Editing a nanobody against a mycobacterial anti-sigma factor antagonist

Target, the anti-sigma factor antagonist from Mycobacteriaceae: MIPQRDDHTLVLQVTGDLDVLTAPTLATHLDIGLTGGPSVLIVDLTEVDFLSSAGISVLVETHRLTERADISLRVVADSPATSRPIRLMNVDEIIDLYPSMDEALRGR

Starting nanobody (VHH), numbered sequentially: QVQLVESGGRLVQTGGSLRLSCAASGDIFSIDATGWFRQAPGKEREFVAAISDDGMVRYYADSVAGRFTISRDNAKNTVALQMNSLKPEDTAIYYCAAIRRLRDSSFFPYWGQGTQVTVSS

Co-folded model of the target and the binder:
């Protein structure tokens, strides 16, 4: 029997605050999403109200995992609470940021 | 052990709506996410949607994003899938599934028996 894998995009919509208390939970759910074997993972931060360095660290680790697995990680962030701290920490040099879901779906 | 019971599957017409429900019982505090997979005749089971135990994260396959909405009611230990703008391609057996992530990054899924959704043209 030949295994059949769907080439698909997974959308992961995050809500609330991403801080030291919630970042481990986010990491768990990203790992669950990656286990499904998508070719593209979109992490939508549109409804995230606060993004700490702990949350950013989870995104960086997710990038490392997706790069190793040949999965395209795309992050939707276009707010003072999300894209600004990512850019201030120069994490946008590592992670592909998109200002909207439409642009993230199109990719590069 | 976790038990999952689906309900709500039926015949509906194209463009219609349907709400599926999944009731969880047993050792539910070990569950990280609960959601839905589906299997159409002659096809492999595919992911549809899932929601984290705290509601922080909702997962969607792109084929259903914008049409389906997943939600949870923690007081009743239920997860619901609201399916709008149904198409014949949505015809499948819908399985509730729950995922427990182990400490070492492995996980152990639990499955329901399935509920049939048929979308007629």
């Amino acid at each position: 029997m030949i295994p059949q894998r769907d080439d698909h995009t997974l959308v992961l919509q995050v809500t609330g605050d991403l801080d030291v208390l919630t970042a481990p939970t986010l990491a768990t759910h990203l790992d669950i999403g990656l286990t499904g074997g998508p070719s593209v993972l979109i992490v939508d931060l549109t409804e995230v109200d606060f993004l700490s360095s702990a949350g950013i660290s989870v995104l960086v680790e997710t990038h490392r995992l997706t790069e190793r697995a040949d999965i395209s990680l795309r992050v939707v962030a276009d707010s003072p609470a999300t894209s600004r701290p990512i850019r201030l920490m120069n994490v946008d040099e590592i992670i592909d940021l998109y200002p909207s879901m439409d642009e993230a779906l199109r990719g590069r | 052990q976790v038990q999952l019971v689906e309900s709500g599957g039926r015949l509906v017409q194209t463009g219609g709506s349907l709400r599926l429900s999944c009731a969880a019982s047993g050792d539910i505090f070990s569950i990280d996410a609960t959601g839905w997979f589906r299997q159409a005749p002659g096809k492999e089971r595919e992911f549809v949607a899932a929601i984290s135990d705290d509601g922080m994260v909702r997962y969607y396959a792109d084929s259903v994003a914008g049409r389906f909405t997943i939600s949870r009611d923690n007081a009743k230990n239920t997860v619901a899938l609201q399916m709008n703008s149904l198409k014949p391609e949505d015809t499948a057996i819908y399985y509730c599934a729950a995922i427990r992530r182990l400490r070492d990054s492995s996980f152990f899924p639990y499955w329901g028996q399935g509920t049939q959704v048929t979308v007629s043209s």

Every structure and effect described here comes from a computed prediction of the interface, not from measurement.

1. A33L, in CDR1, made the modelled interaction stronger. Alanine had no steady contact with the target, whereas leucine reached the target's helix residue I32, so added hydrophobic contact probably explains the gain. Elsewhere, a hydrogen bond to target T15 passed from binder M56 to R58, and binder R101 stopped packing against target D31. This candidate became the current lead.

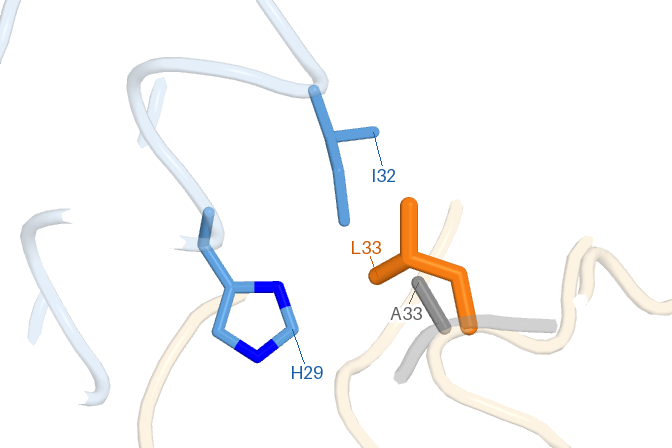
A33L beside target H29 and I32, with the old side chain gray, the new one orange and target residues blue. Throughout, dashed lines are the polar contacts of just the one model drawn; a bond that most other predictions lack is treated as absent in the text.

2. Y59N, in CDR2, was predicted to impair binding severely. Tyrosine had rested against the target's strand residues L10 and L12 and helix residue H29, hydrogen bonding to both the backbone and side chain of H29. With asparagine, no reliable binding pose emerged. A short polar side chain presumably could not span strand and helix as the ring had.

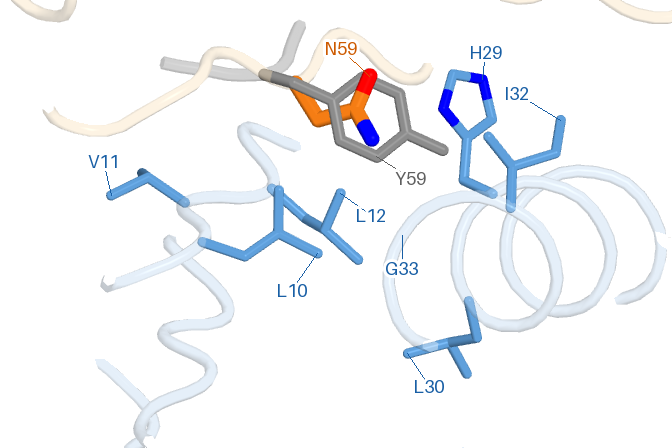
Y59N among target L10, L12, H29 and their neighbours.

3. Y59K+R101K, in CDR2 and CDR3, came out far behind the current lead in the prediction. The nanobody could not be placed with confidence. Since R101 had no steady target contact in the lead, the likelier cause was swapping the well-packed tyrosine for a flexible, charged lysine.

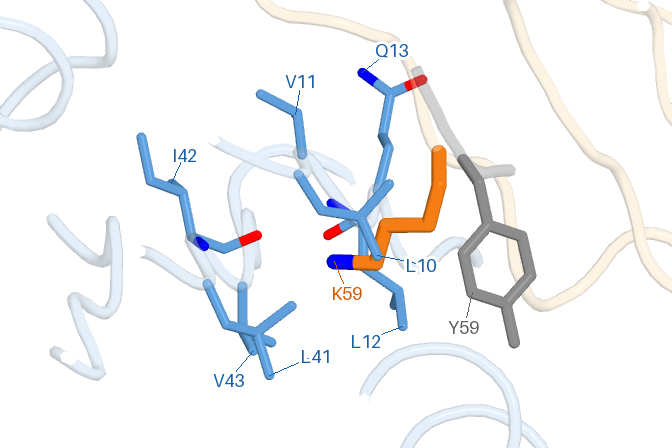
Y59K overlaid on the earlier pose, near target L10, L12 and L41.

4. With L33H+M56T+R58V, across CDR1 and CDR2, the modelled interaction got much weaker. L33 had touched target I32, and M56 had lain against target V14, L18, T22 and T25. The backbones of M56 and R58 had also paired with target T15 and Q13. The candidate had no dependable pose, and the damage could not be assigned to any one edit.

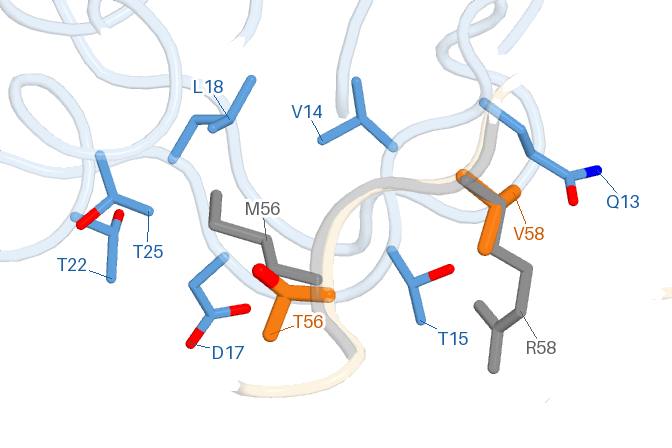
M56T+R58V overlaid on the earlier pose, with target Q13, V14, T15 and T22.

5. G55S+Y59I, both in CDR2, fell far behind in the prediction. Serine only grazed target T15, as glycine had. Isoleucine kept the contacts with target L10 and L12 but lost both the packing and the hydrogen bonds with H29, making position 59 the more plausible source of the drop.

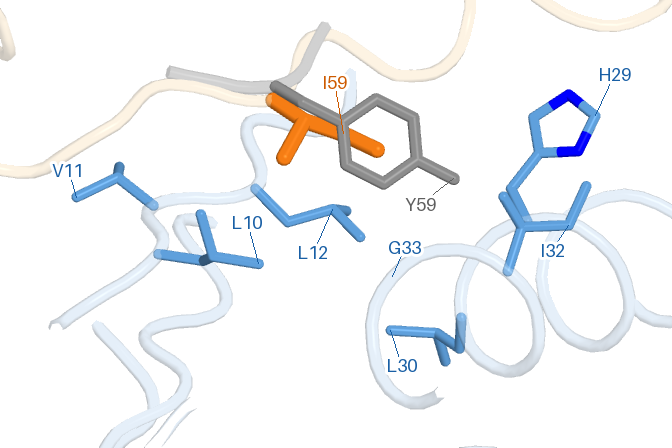
Y59I with target L10, L12 and H29.

6. D32P+L33F+R58Y, in CDR1 and CDR2, greatly weakened the modelled interaction. The nanobody adopted a different pose, with F33 against target T28 where L33 had met I32. P32 lost the aspartate's faint contact with target H29, and Y58 retained none of the arginine's hydrogen bonds to target Q13 and T15. Which edit drove the shift was unclear.

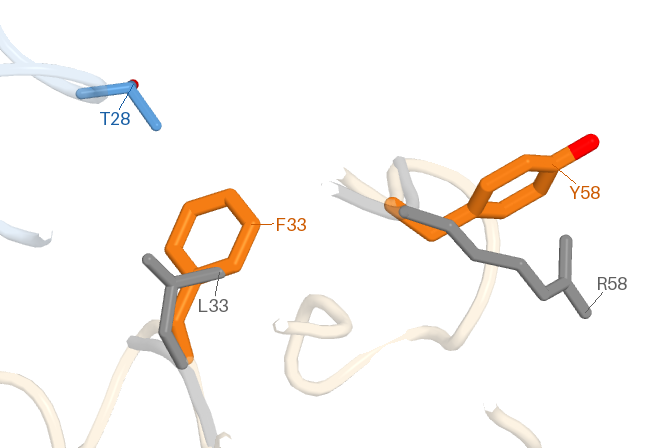
L33F+R58Y and target T28, with the old binder overlaid on the new pose.

7. Y59L on its own was predicted to impair binding sharply. Like isoleucine, leucine covered target L10 and L12 but let go of H29. New contacts from binder Y60 to target Q13 and binder S106 to target T35 did not compensate. Hydrophobic contact with the strand alone was apparently insufficient.

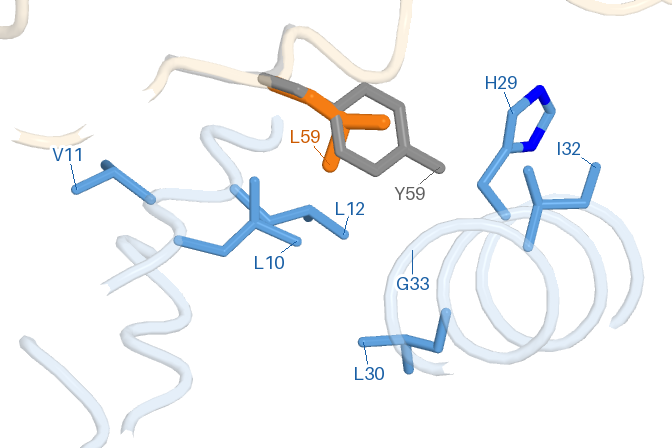
Y59L alongside target L10, L12 and H29.

8. S52I, in CDR2, left the candidate far behind in the prediction. Serine had sat against target H29, and with isoleucine no trustworthy pose was found. The space beside that histidine may have been too tight for a larger, branched side chain.

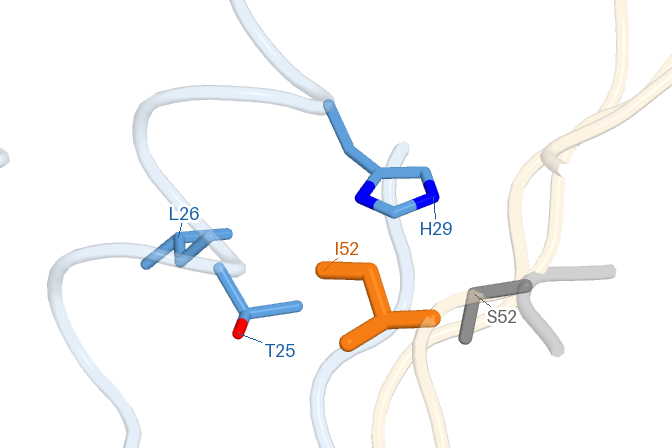
S52I near target T25, L26 and H29.

9. L33I+F108I, in CDR1 and CDR3, was predicted to improve binding. I33 kept the contact with target I32, while position 108 had no steady target contact before or after. Binder M56 gained target L26, and binder Y59 gained target G33 while losing its hydrogen bond to the H29 side chain. These shifts did not clearly explain the gain or single out either edit. Both were carried into the current lead.

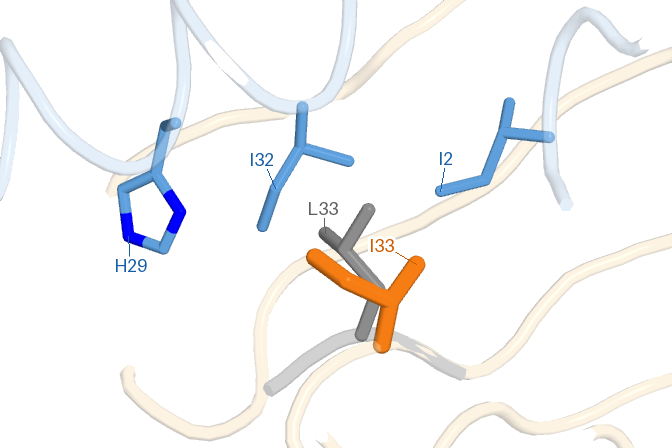
L33I with target I2, H29 and I32.

10. The modelled interaction got weaker with S52D+G55A, both in CDR2. Aspartate kept serine's contact with target H29 and added a hydrogen bond to it, while alanine, like glycine, only brushed target T15. Binder I33 and Y59 also gained contacts with H29, although M56 lost target L26. The cost of partly burying a charge, or of restricting a flexible glycine position, may have outweighed the extra bonds.

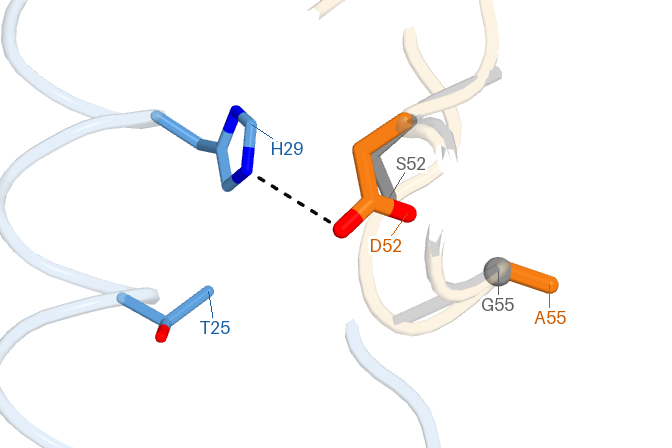
S52D+G55A near target T25 and H29.

11. S52T+M56L, again in CDR2, came out far behind in the prediction. S52 had touched target H29, and M56 had stretched across target V14, T22, T25 and L26. The candidate gave no reliable pose. Both edits introduced branching, which may have fitted this surface poorly, but their effects could not be separated.

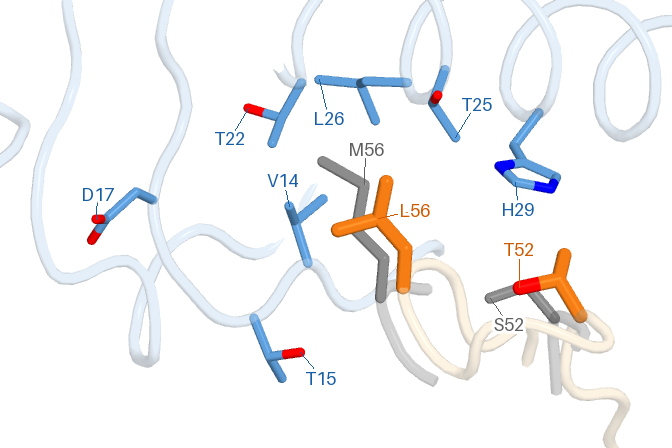
S52T+M56L with target V14, T22, T25, L26 and H29.

12. V57F+I99L+F107L, in CDR2 and CDR3, strengthened the modelled interaction. Valine had touched target L12 and H29, and phenylalanine also reached V14, T25 and L26, bridging strand and helix. Positions 99 and 107 made little or no contact before or after, so the ring was the likeliest contributor, though it was never tested alone. Binder M56 gave up target T25 and L26, and S52 eased away from target H29, which gained packing from I33 and a hydrogen bond from Y59. All three edits joined the current lead.

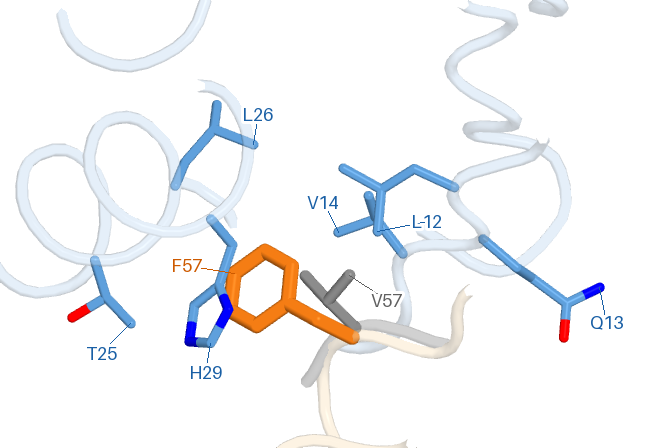
V57F among target L12, V14, T25, L26 and H29.

13. Y59Q made the modelled interaction much weaker. Glutamine preserved the hydrogen bonds to target H29 and the contact with L12, but no longer packed against L10 or H29. Extra contacts from binder I33 and M56 did not rescue it. Taken with Y59L, this suggested that the site needed tyrosine's broad ring and polar tip together.

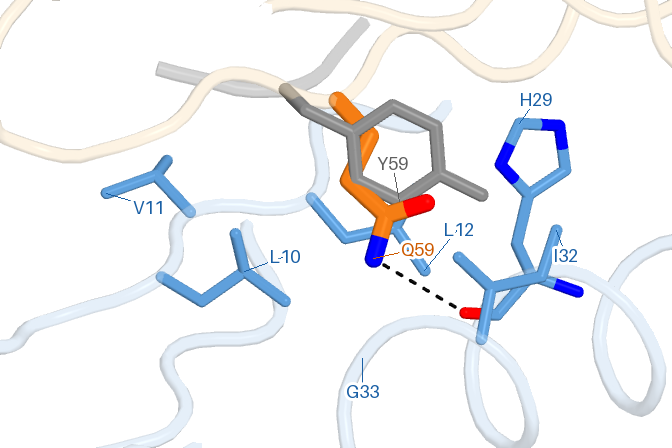
Y59Q beside target L10, L12 and H29.

14. S52F+F57H+R101S, in CDR2 and CDR3, was predicted to impair binding heavily. No credible pose remained. The edits put a bulky ring where serine had skimmed target H29, made the well-packed position 57 more polar, and removed an arginine that now lay against target T28 and I32 and formed a salt bridge with D31. Any of these could have contributed.

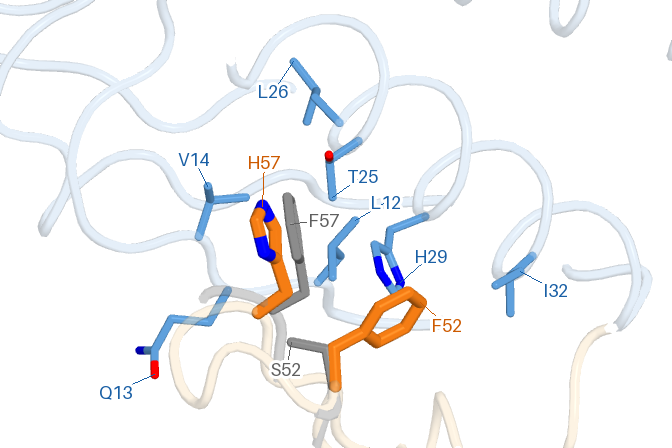
S52F+F57H overlaid on the earlier pose, with target L12, V14, L26 and H29.

15. The prediction put S52F+R58K+Y59K, all in CDR2, far behind the current lead. Its pose was too uncertain to interpret. R58 had bonded to target Q13 through its backbone, which lysine could in principle also do, so crowding near target H29 or losing tyrosine's hold on L10, L12 and H29 seemed likelier causes.

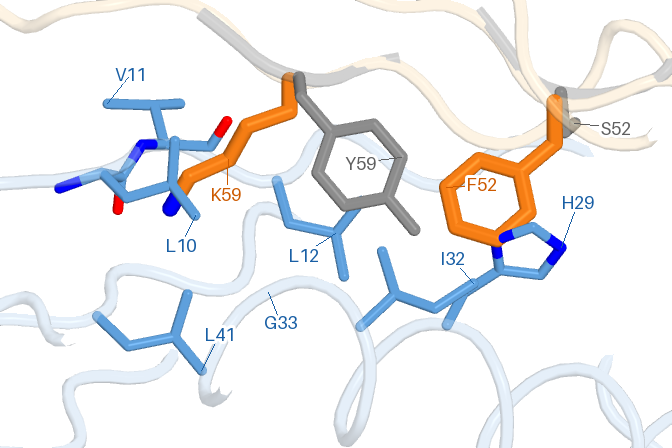
S52F+Y59K overlaid on the earlier pose, near target L10, L12 and H29.

16. With Y59T+R101Y, the modelled interaction became far weaker. Threonine retained target L10 and a hydrogen bond to H29, but lost the packing on L12 and H29 and the bond to the H29 backbone. Y101 only grazed target T28, giving up I32 and the D31 salt bridge. Binder F57 also lost target L12, and new contacts from binder I33 and M56 did not offset these losses. Both edits probably hurt.

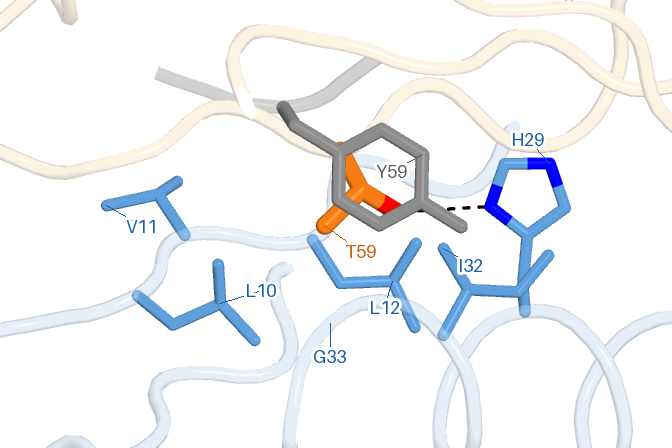
Y59T with target L10, L12 and H29.

17. I33Y+M56Q+Y59R, in CDR1 and CDR2, was predicted to impair binding drastically. I33 had packed against target H29 and I32, M56 against T22, and Y59 against L10, L12 and H29. No reliable pose was obtained. The more polar replacements may have suited these surfaces poorly, especially a charged arginine beside the target's leucines.

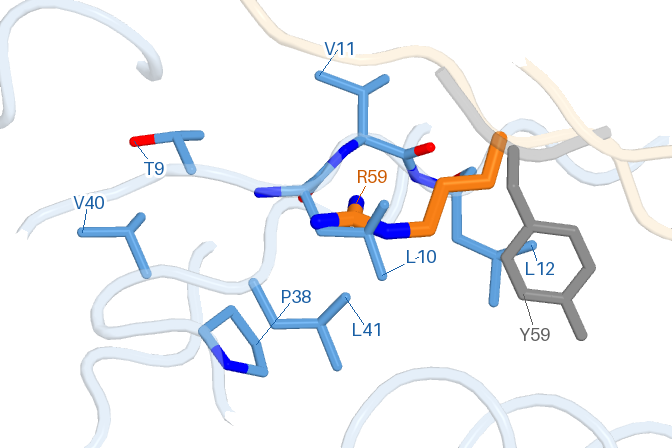
Y59R overlaid on the earlier pose, near target L10, L12, P38 and V40.

18. R58K+Y59G+L107G, in CDR2 and CDR3, trailed far behind in the prediction. The nanobody again lacked a convincing placement. R58 had contributed a backbone bond to target Q13 and L107 had scarcely reached target I32, so removing the whole tyrosine side chain was probably the main loss.

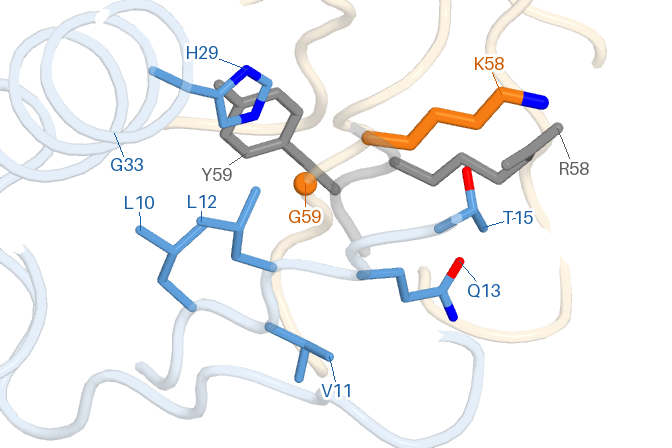
R58K+Y59G with target L10, L12, Q13 and H29.

The best design overall was candidate 12, which carried A33I+V57F+I99L+F107L+F108I relative to the start and came out far ahead of it, with a confidently predicted interface.

Final sequence: QVQLVESGGRLVQTGGSLRLSCAASGDIFSIDITGWFRQAPGKEREFVAAISDDGMFRYYADSVAGRFTISRDNAKNTVALQMNSLKPEDTAIYYCAALRRLRDSSLIPYWGQGTQVTVSS

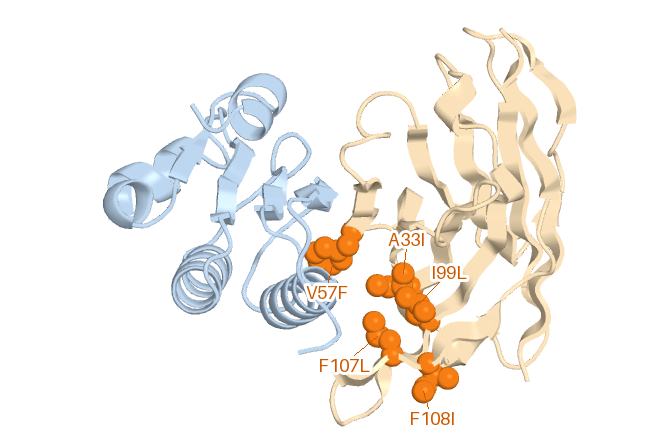
The final complex, with the target pale blue, the binder pale orange and side chains that differ from the start as orange spheres.

The predictions favor a binder that pairs with the target's exposed strand and packs against the neighbouring helix. In the final design, the backbones of binder M56, R58, Y60 and D62 bonded to target T15, Q13, V11 and T9 respectively, while framework F47 covered target L10. The clearest side-chain preference was tyrosine at binder position 59, which combined packing on target L10, L12 and H29 with hydrogen bonds to H29. Every candidate that replaced it fell far behind.

The predictions also favor leucine or isoleucine at binder position 33, against target I32. On the less direct evidence of combined edits, they favor phenylalanine at 57 between strand and helix, methionine at 56, and arginine at 101 opposite target D31. They argue against enlarging binder S52, making the hydrophobic contact positions more polar, or assuming that hydrogen bonds can stand in for close packing.